Interviewer: How does a nanobody grip a site that mixes exposed strand backbone, hydrophobic side chains and charges of both signs? The target is a STAS domain-containing protein from a Planctomycetales bacterium.

Target sequence: MKRRNVLDIDLLDDAIFVTPKQNIGSLMDLELRDACAELNKVVDDNQVRYAIVDLAHLNYFGSSVLDWMISLWKHVKLQNGGLALCNVSPVGMEILQTSNLDSRWTIAGTRAEALAKLRENEPADSE

Starting nanobody, numbered sequentially along its chain: QVQLVESGGGLVQAGGSLRLSCAASRRTIGISSMAWFRQAPGKEREFVAKIEWSGTTTTYGDSVKGRFTISRDNAEYLVYLQMDSLKPEDTAVYYCAARLNVEILGVHIRITYWGQGTQVTVSS

Here is the predicted structure of the unmutated complex.
């Protein structure tokens, strides 16, 4: 049985950069839930305020991945932080717009731009 | 909670040597490797060297191979980067990284912790 890496997480200071790999969409709901729980534990243990989700490897994502991102967003909001996305495809943007999350989350072209926007402003709903 | 602290940076003349150190502030179960990266102004972060924790395997970036040596202290979660024959193009902020692999029911998550960096400046 081969173990497949589904998620890369980079921690620096109070920020994490989370990169779902292309194969995350093939996980069963239980597997994704367990991965989400581990990510939330990392957020809590390191008092992470800012989460940047890098979607470079996902042209499309389903409702389970969206729910996972919402869970992460709720966790960082407890630390008075926020969630941002980068490298969002045109299809990914449509998914966010349909869910009304494009107005609630910061969306930027790069990881660095995303973090800078979160640090300069309140969470994405600062208006 | 894992925190990495780099030290040993500074100003050195071309041809000189420096030794960087990276200490984990807390022992972490499951570290699989530790590495050094560097970033010069206006450039992307570049891999420098890696040491696997379960063995002695080391890997180097092409630009530093033969001049830099990564090593570890097996008692204290310390990693060193010995930098010899330094050149002005080695000027950069040097970052330590520690990698953990987490397995949950066959799902593999890769976690990397980053330090804040230490400046190395090589004057000609």
């Amino acid at each position: 049985m081969k173990r497949r890496n589904v998620l890369d997480i980079d921690l620096l200071d109070d920020a994490i950069f989370v990169t779902p790999k292309q194969n995350i969409g093939s996980l069963m709901d239980l597997e994704l839930r367990d991965a989400c729980a581990e990510l939330n534990k990392v957020v809590d243990d390191n008092q992470v305020r800012y989460a940047i989700v890098d979607l470079a490897h996902l042209n499309y994502f389903g409702s389970s991945v969206l729910d996972w991102m919402i869970s992460l967003w709720k966790h960082v909001k407890l630390q008075n932080g926020g969630l941002a996305l980068c490298n969002v495809s045109p299809v990914g943007m449509e998914i966010l717009q349909t869910s009304n999350l494009d107005s609630r989350w910061t969306i930027a072209g790069t990881r660095a731009e995303a973090l800078a926007k979160l640090r300069e402003n309140e969470p994405a709903d600062s208006e | 909670q894992v925190q990495l602290v780099e030290s040993g940076g500074g100003l050195v003349q071309a041809g000189g040597s420096l030794r960087l150190s990276c200490a984990a502030s807390r022992r972490t179960i499951g570290i699989s490797s530790m590495a050094w990266f560097r970033q010069a102004p206006g450039k992307e972060r570049e891999f420098v060297a890696k040491i696997e924790w379960s063995g002695t395997t080391t890997t180097y970036g092409d630009s530093v191979k033969g001049r830099f040596t990564i090593s570890r202290d097996n008692a204290e979660y310390l990693v060193y980067l010995q930098m010899d024959s330094l050149k002005p193009e080695d000027t950069a902020v040097y970052y330590c990284a520690a990698r953990l692999n987490v397995e949950i029911l066959g799902v593999h998550i890769r976690i990397t912790y980053w330090g804040q960096g230490t400046q190395v400046t090589v004057s000609s």

Designer: Its CDR3 loop pairs with a target strand and reaches a neighbouring helix. All structures and outcomes here are computed predictions, untested by experiment.

Interviewer: In CDR3, V107 touches the target's E31. Would V107F be worth keeping?

Designer: Yes, predicted binding improves, making this variant the incumbent, our running best. The ring contacts target R4, V6, L27, E31 and A35, probably filling space that valine leaves empty.

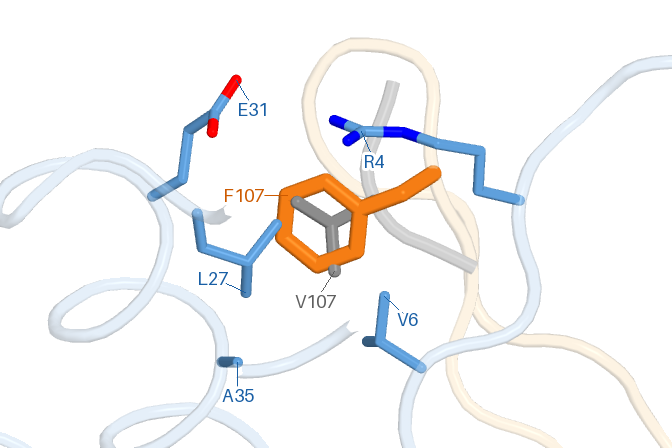
V107F beside target R4, V6, L27, E31 and A35, with the old side chain gray, the new orange and target residues blue. In every panel, a dashed line is a polar contact in that particular model; the text follows the consensus of the predictions, so the two can differ.

Interviewer: I104 rests against target D34 and E38, while G106 grazes R3 and R4. Does I104Y/G106F bind better?

Designer: No, about the same in the model, so the incumbent stays. The pose shifts, and Y104 meets target E38 and V42. F106 takes over much of F107's site while F107 loses contacts, suggesting an exchange with no net gain.

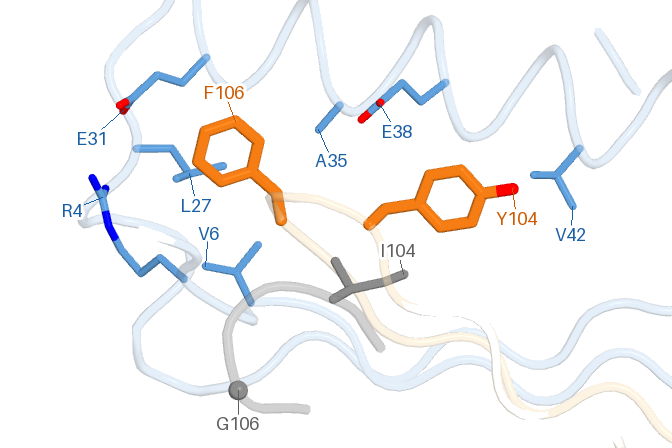
I104Y/G106F near target R4, L27, E31, E38 and V42, with the old binder overlaid on the new pose.

Interviewer: I31, in CDR1, has no steady target contact. Does I31L weaken the hold?

Designer: No, the predicted hold is essentially unaffected, and the incumbent stands. Leucine also stays off the target, which probably explains it.

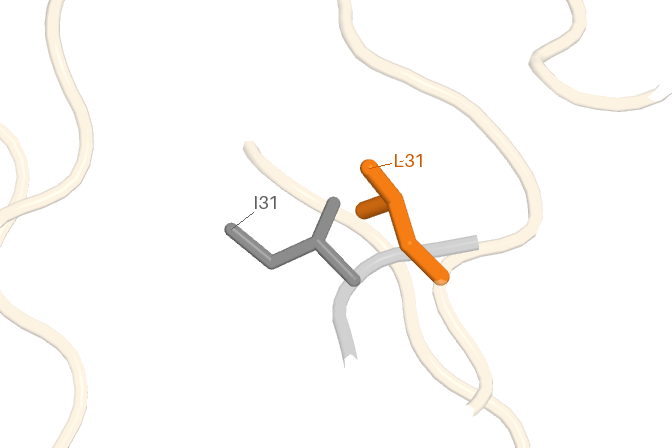
I31L, with no target residue close enough to draw.

Interviewer: I29 also lacks steady contact, and G106 only brushes target R3 and R4. What does I29F/G106P do to affinity?

Designer: It raises predicted affinity, and both substitutions carry forward. Neither new residue makes much contact, but I104 gains packing against target A35. Proline may stiffen the loop helpfully, though F29 could contribute.

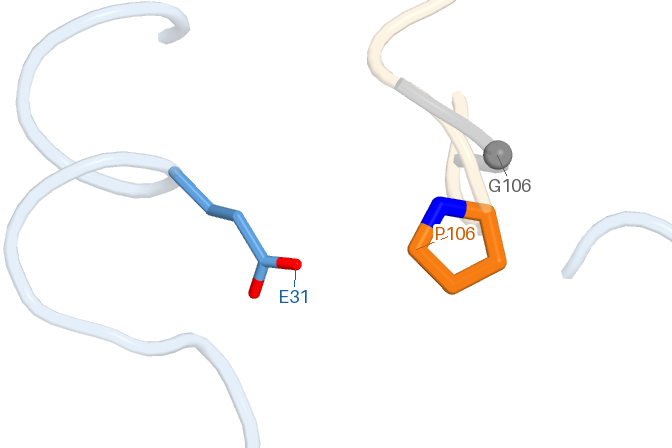
G106P near target E31.

Interviewer: V102 touches target E38. H108 lies against R4 and N5, hydrogen-bonding to the backbone of R3, R4 and V6. Is V102Y/H108D worth adopting?

Designer: No, predicted binding falls sharply. Y102 still meets target E38, but D108 loses the R3 bond and R4 packing, and I104 loses D34 and A35. Aspartate may cover this stretch poorly, or tyrosine may disturb the loop.

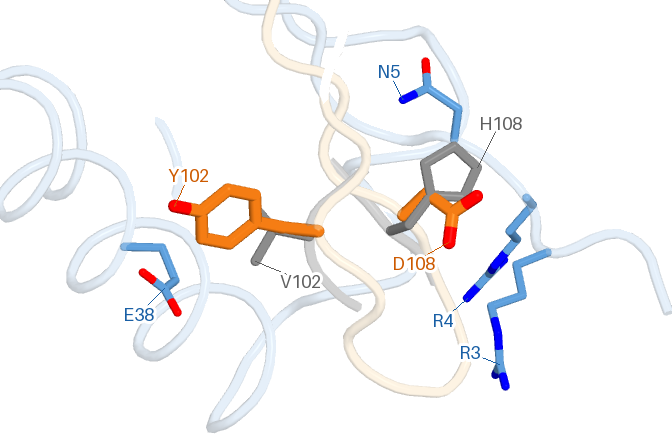
V102Y/H108D with target R3, R4, N5 and E38.

Interviewer: E103 forms a salt bridge with target R3, and Y113 leans on L11. Is binding better with E103L/Y113H?

Designer: No, it is predicted to be worse, so we drop both. The new side chains touch the same partners, but leucine cannot pair with arginine's charge. That is a plausible cost, though H113 may share responsibility.

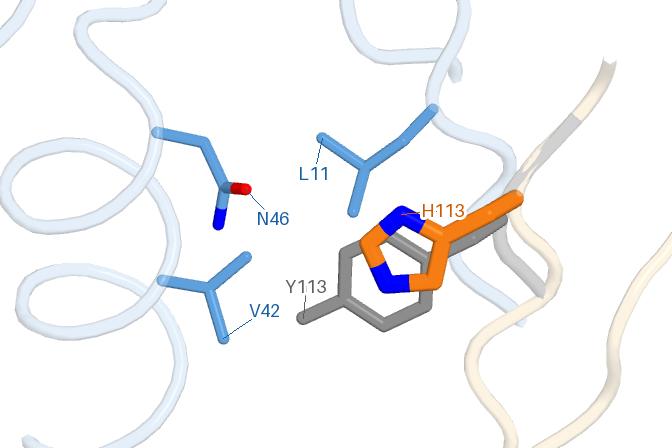
Y113H near target L11, V42 and N46.

Interviewer: R110 touches target N5 and makes backbone hydrogen bonds with L7 and I9. Does R110H loosen the grip?

Designer: Yes, the modelled grip weakens, and arginine stays. Histidine keeps those bonds and adds others to target N5, so the contacts don't explain the loss. Perhaps arginine's positive charge suits the nearby target D8.

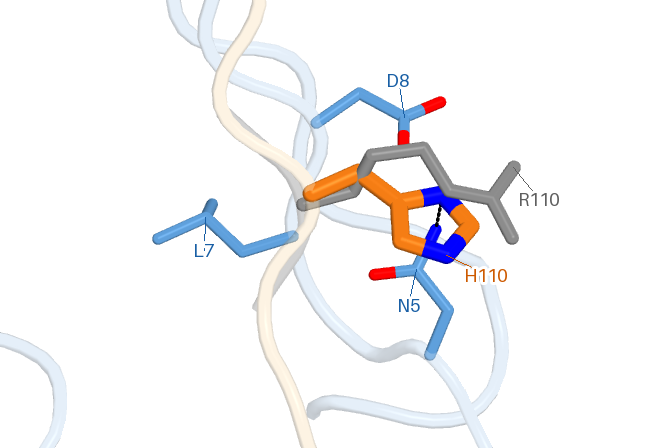
R110H with target N5, L7 and D8.

Interviewer: Alongside that arginine, T112 pairs with the backbone of target I9 and L11. How does R110S/T112H affect affinity?

Designer: It lowers computed affinity and is discarded. Backbone pairing survives, while S110 trades packing on target N5 for a backbone bond. Losing arginine may again matter, but H112's effect cannot be separated.

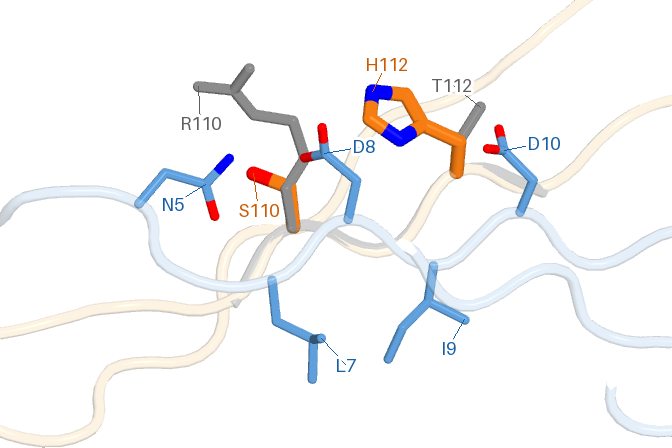
R110S/T112H along target N5, L7, D8, I9 and D10.

Interviewer: P106 skims target R3, R4 and E31, and I109 contacts L7 and E38. Would P106G/I109L be worth keeping?

Designer: No, predicted binding declines. G106 bonds to target R4 and L109 adds I9, but I104 loses D34 and A35. A more flexible loop could be responsible.

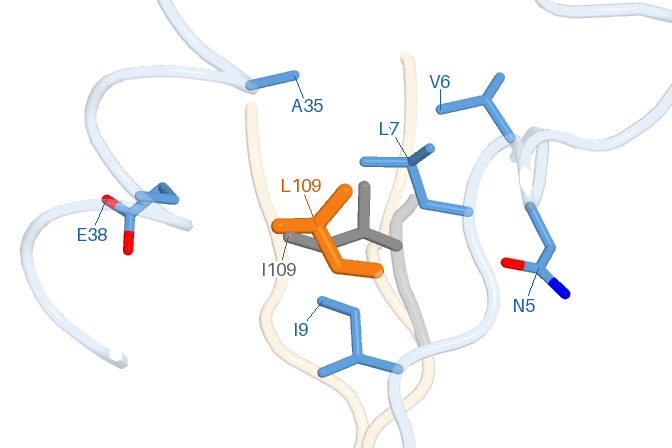
I109L among target N5, V6, L7, I9, A35 and E38.

Interviewer: N101 has no steady contact, while H108 still lies along target R3 through V6. Does N101D/H108Y bind better?

Designer: Yes, the model favors it, and it becomes the incumbent. Y108 spreads across target R3, R4 and N5, retaining the backbone bonds to R4 and V6. The binder's V2 also gains a bond to target N46. The larger ring plausibly helps, though D101, still without contact, could act indirectly.

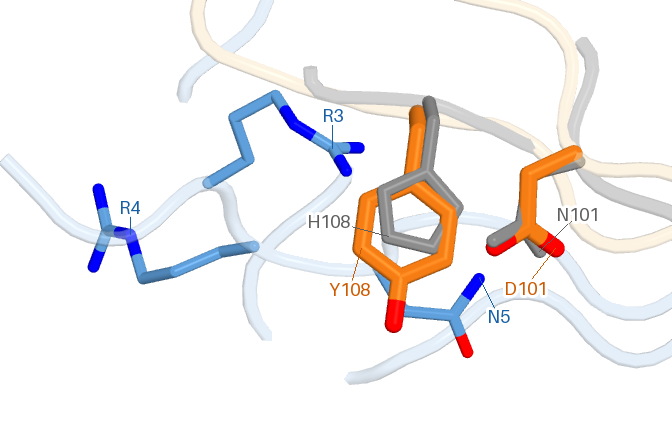
N101D/H108Y with target R3, R4 and N5.

Interviewer: T112 pairs with target I9 and L11, and Y113 rests on L11. Does T112L/Y113R reduce the hold?

Designer: No, the predicted hold barely moves, and we keep the incumbent. Backbone pairing and L11 packing persist. R113 bonds to target N46 and R110 forms a salt bridge with D8, but V2 loses its N46 bond, perhaps offsetting them.

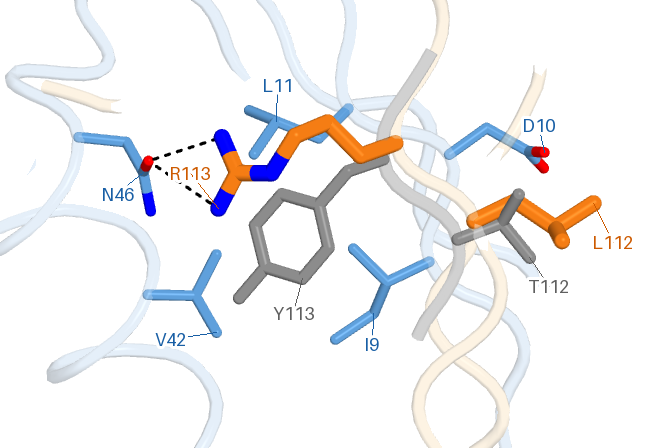
T112L/Y113R near target I9, D10, L11, V42 and N46.

Interviewer: W53, in CDR2, makes no steady contact, whereas I109 nestles among target L7, I9, A35 and E38. What does W53R/I109L do to affinity?

Designer: Nothing meaningful in the prediction, so neither is retained. R53 stays off the target, and L109 keeps all those partners except I9. Leucine seems tolerable, which points toward glycine as the problem in P106G/I109L.

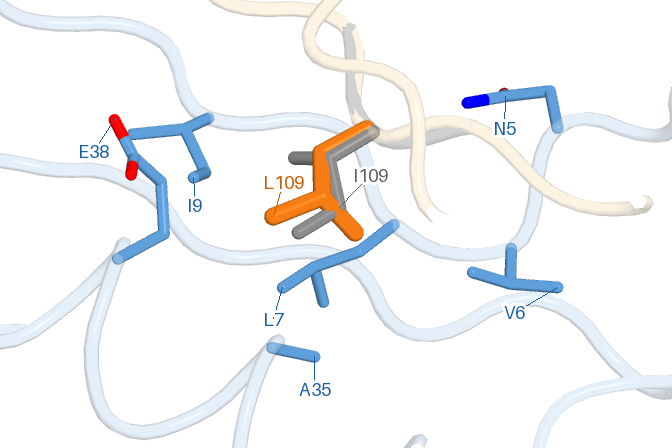
I109L beside target L7, I9, A35 and E38.

Interviewer: I104 now sits against target E31, D34 and A35. Is I104L worth adopting?

Designer: Not especially, since predicted binding barely changes. Leucine only grazes target D34 and A35, suggesting that close packing here is dispensable.

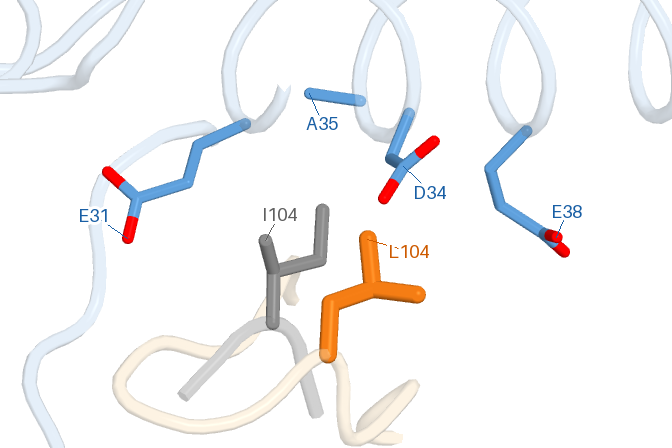
I104L near target E31, D34, A35 and E38.

Interviewer: L105 hardly reaches target E31, and T112 bonds through its backbone to I9 and L11. Does L105A/T112V bind better?

Designer: No, the prediction is about the same, leaving the incumbent in place. A105 is similarly peripheral and V112 preserves the pairing, so neither original side chain appears essential.

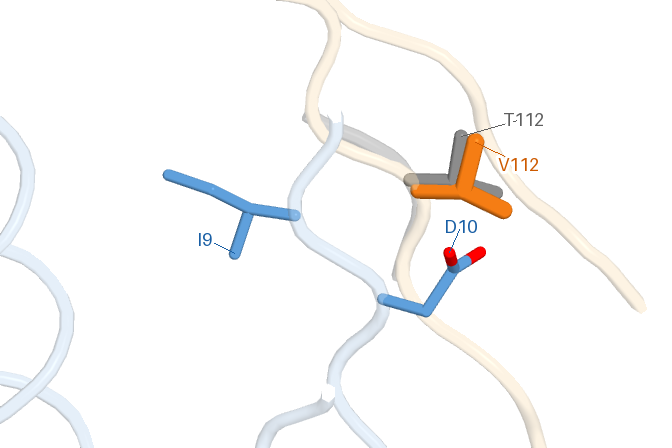
T112V beside target I9 and D10.

Interviewer: F107 contacts target R4, V6, S26, L27 and E31, and I111 touches I9. Does F107V/I111A weaken the hold?

Designer: Yes, the predicted hold is far weaker, and the variant is rejected. In a different pose, V107 lands on target L7, I9, A35 and E38, previously I109's site, and A111 moves to L11. Shrinking two hydrophobic side chains probably removes what keeps the strand in register.

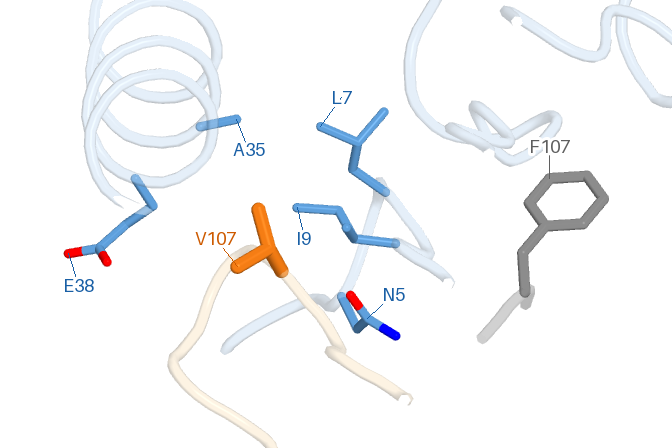
F107V with target N5, L7, I9, A35 and E38, with the old binder overlaid on the new pose.

Interviewer: F107 has those same partners, and Y108 covers target R3, R4 and N5. How does F107L/Y108L affect affinity?

Designer: Predicted affinity drops, so both rings stay. L107 reaches only target V6 and E31, and L108 packs against just N5, though its backbone still pairs. Leucines apparently cover too little surface, but the cost cannot be divided between them.

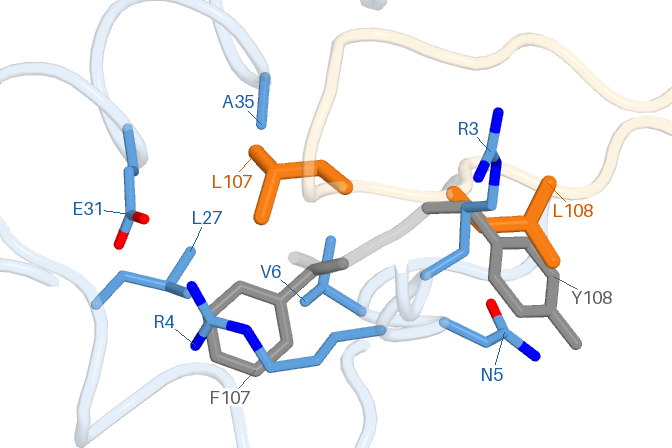
F107L/Y108L with target R3, R4, N5, V6, L27, E31 and A35.

Interviewer: Which design is best overall?

Designer: The one carrying I29F/N101D/G106P/V107F/H108Y, predicted to bind far better than the start, with a confidently modelled interface.

Final sequence: QVQLVESGGGLVQAGGSLRLSCAASRRTFGISSMAWFRQAPGKEREFVAKIEWSGTTTTYGDSVKGRFTISRDNAEYLVYLQMDSLKPEDTAVYYCAARLDVEILPFYIRITYWGQGTQVTVSS

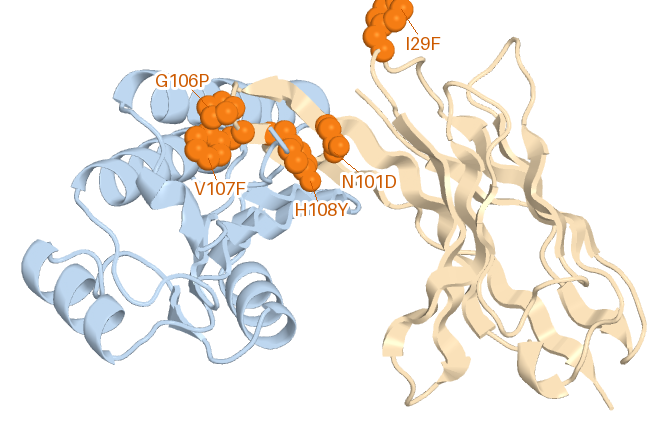
The final complex, with the target pale blue, the binder pale orange and side chains that differ from the start as orange spheres.

Interviewer: What does this target want from a binder?

Designer: The predictions favor a strand, binder positions 108 to 114, paired with the target's backbone from R4 to L11. The clearest side-chain preference is phenylalanine at 107, between the target's N-terminal stretch and helix. They also favor arginine at 110 and, with evidence only from paired substitutions, tyrosine at 108, proline at 106 and glutamate at 103 facing target R3. Bulky hydrophobic residues at 109 and 111 cover target L7 and I9. Positions 31, 53, 104, 105 and 112 tolerate some change without predicted gain.

The predictions argue against shrinking 107 together with 108 or 111, replacing R110 with histidine, and combining Y102 with D108. Extra hydrogen bonds or a second ring competing for F107's site need not improve predicted binding.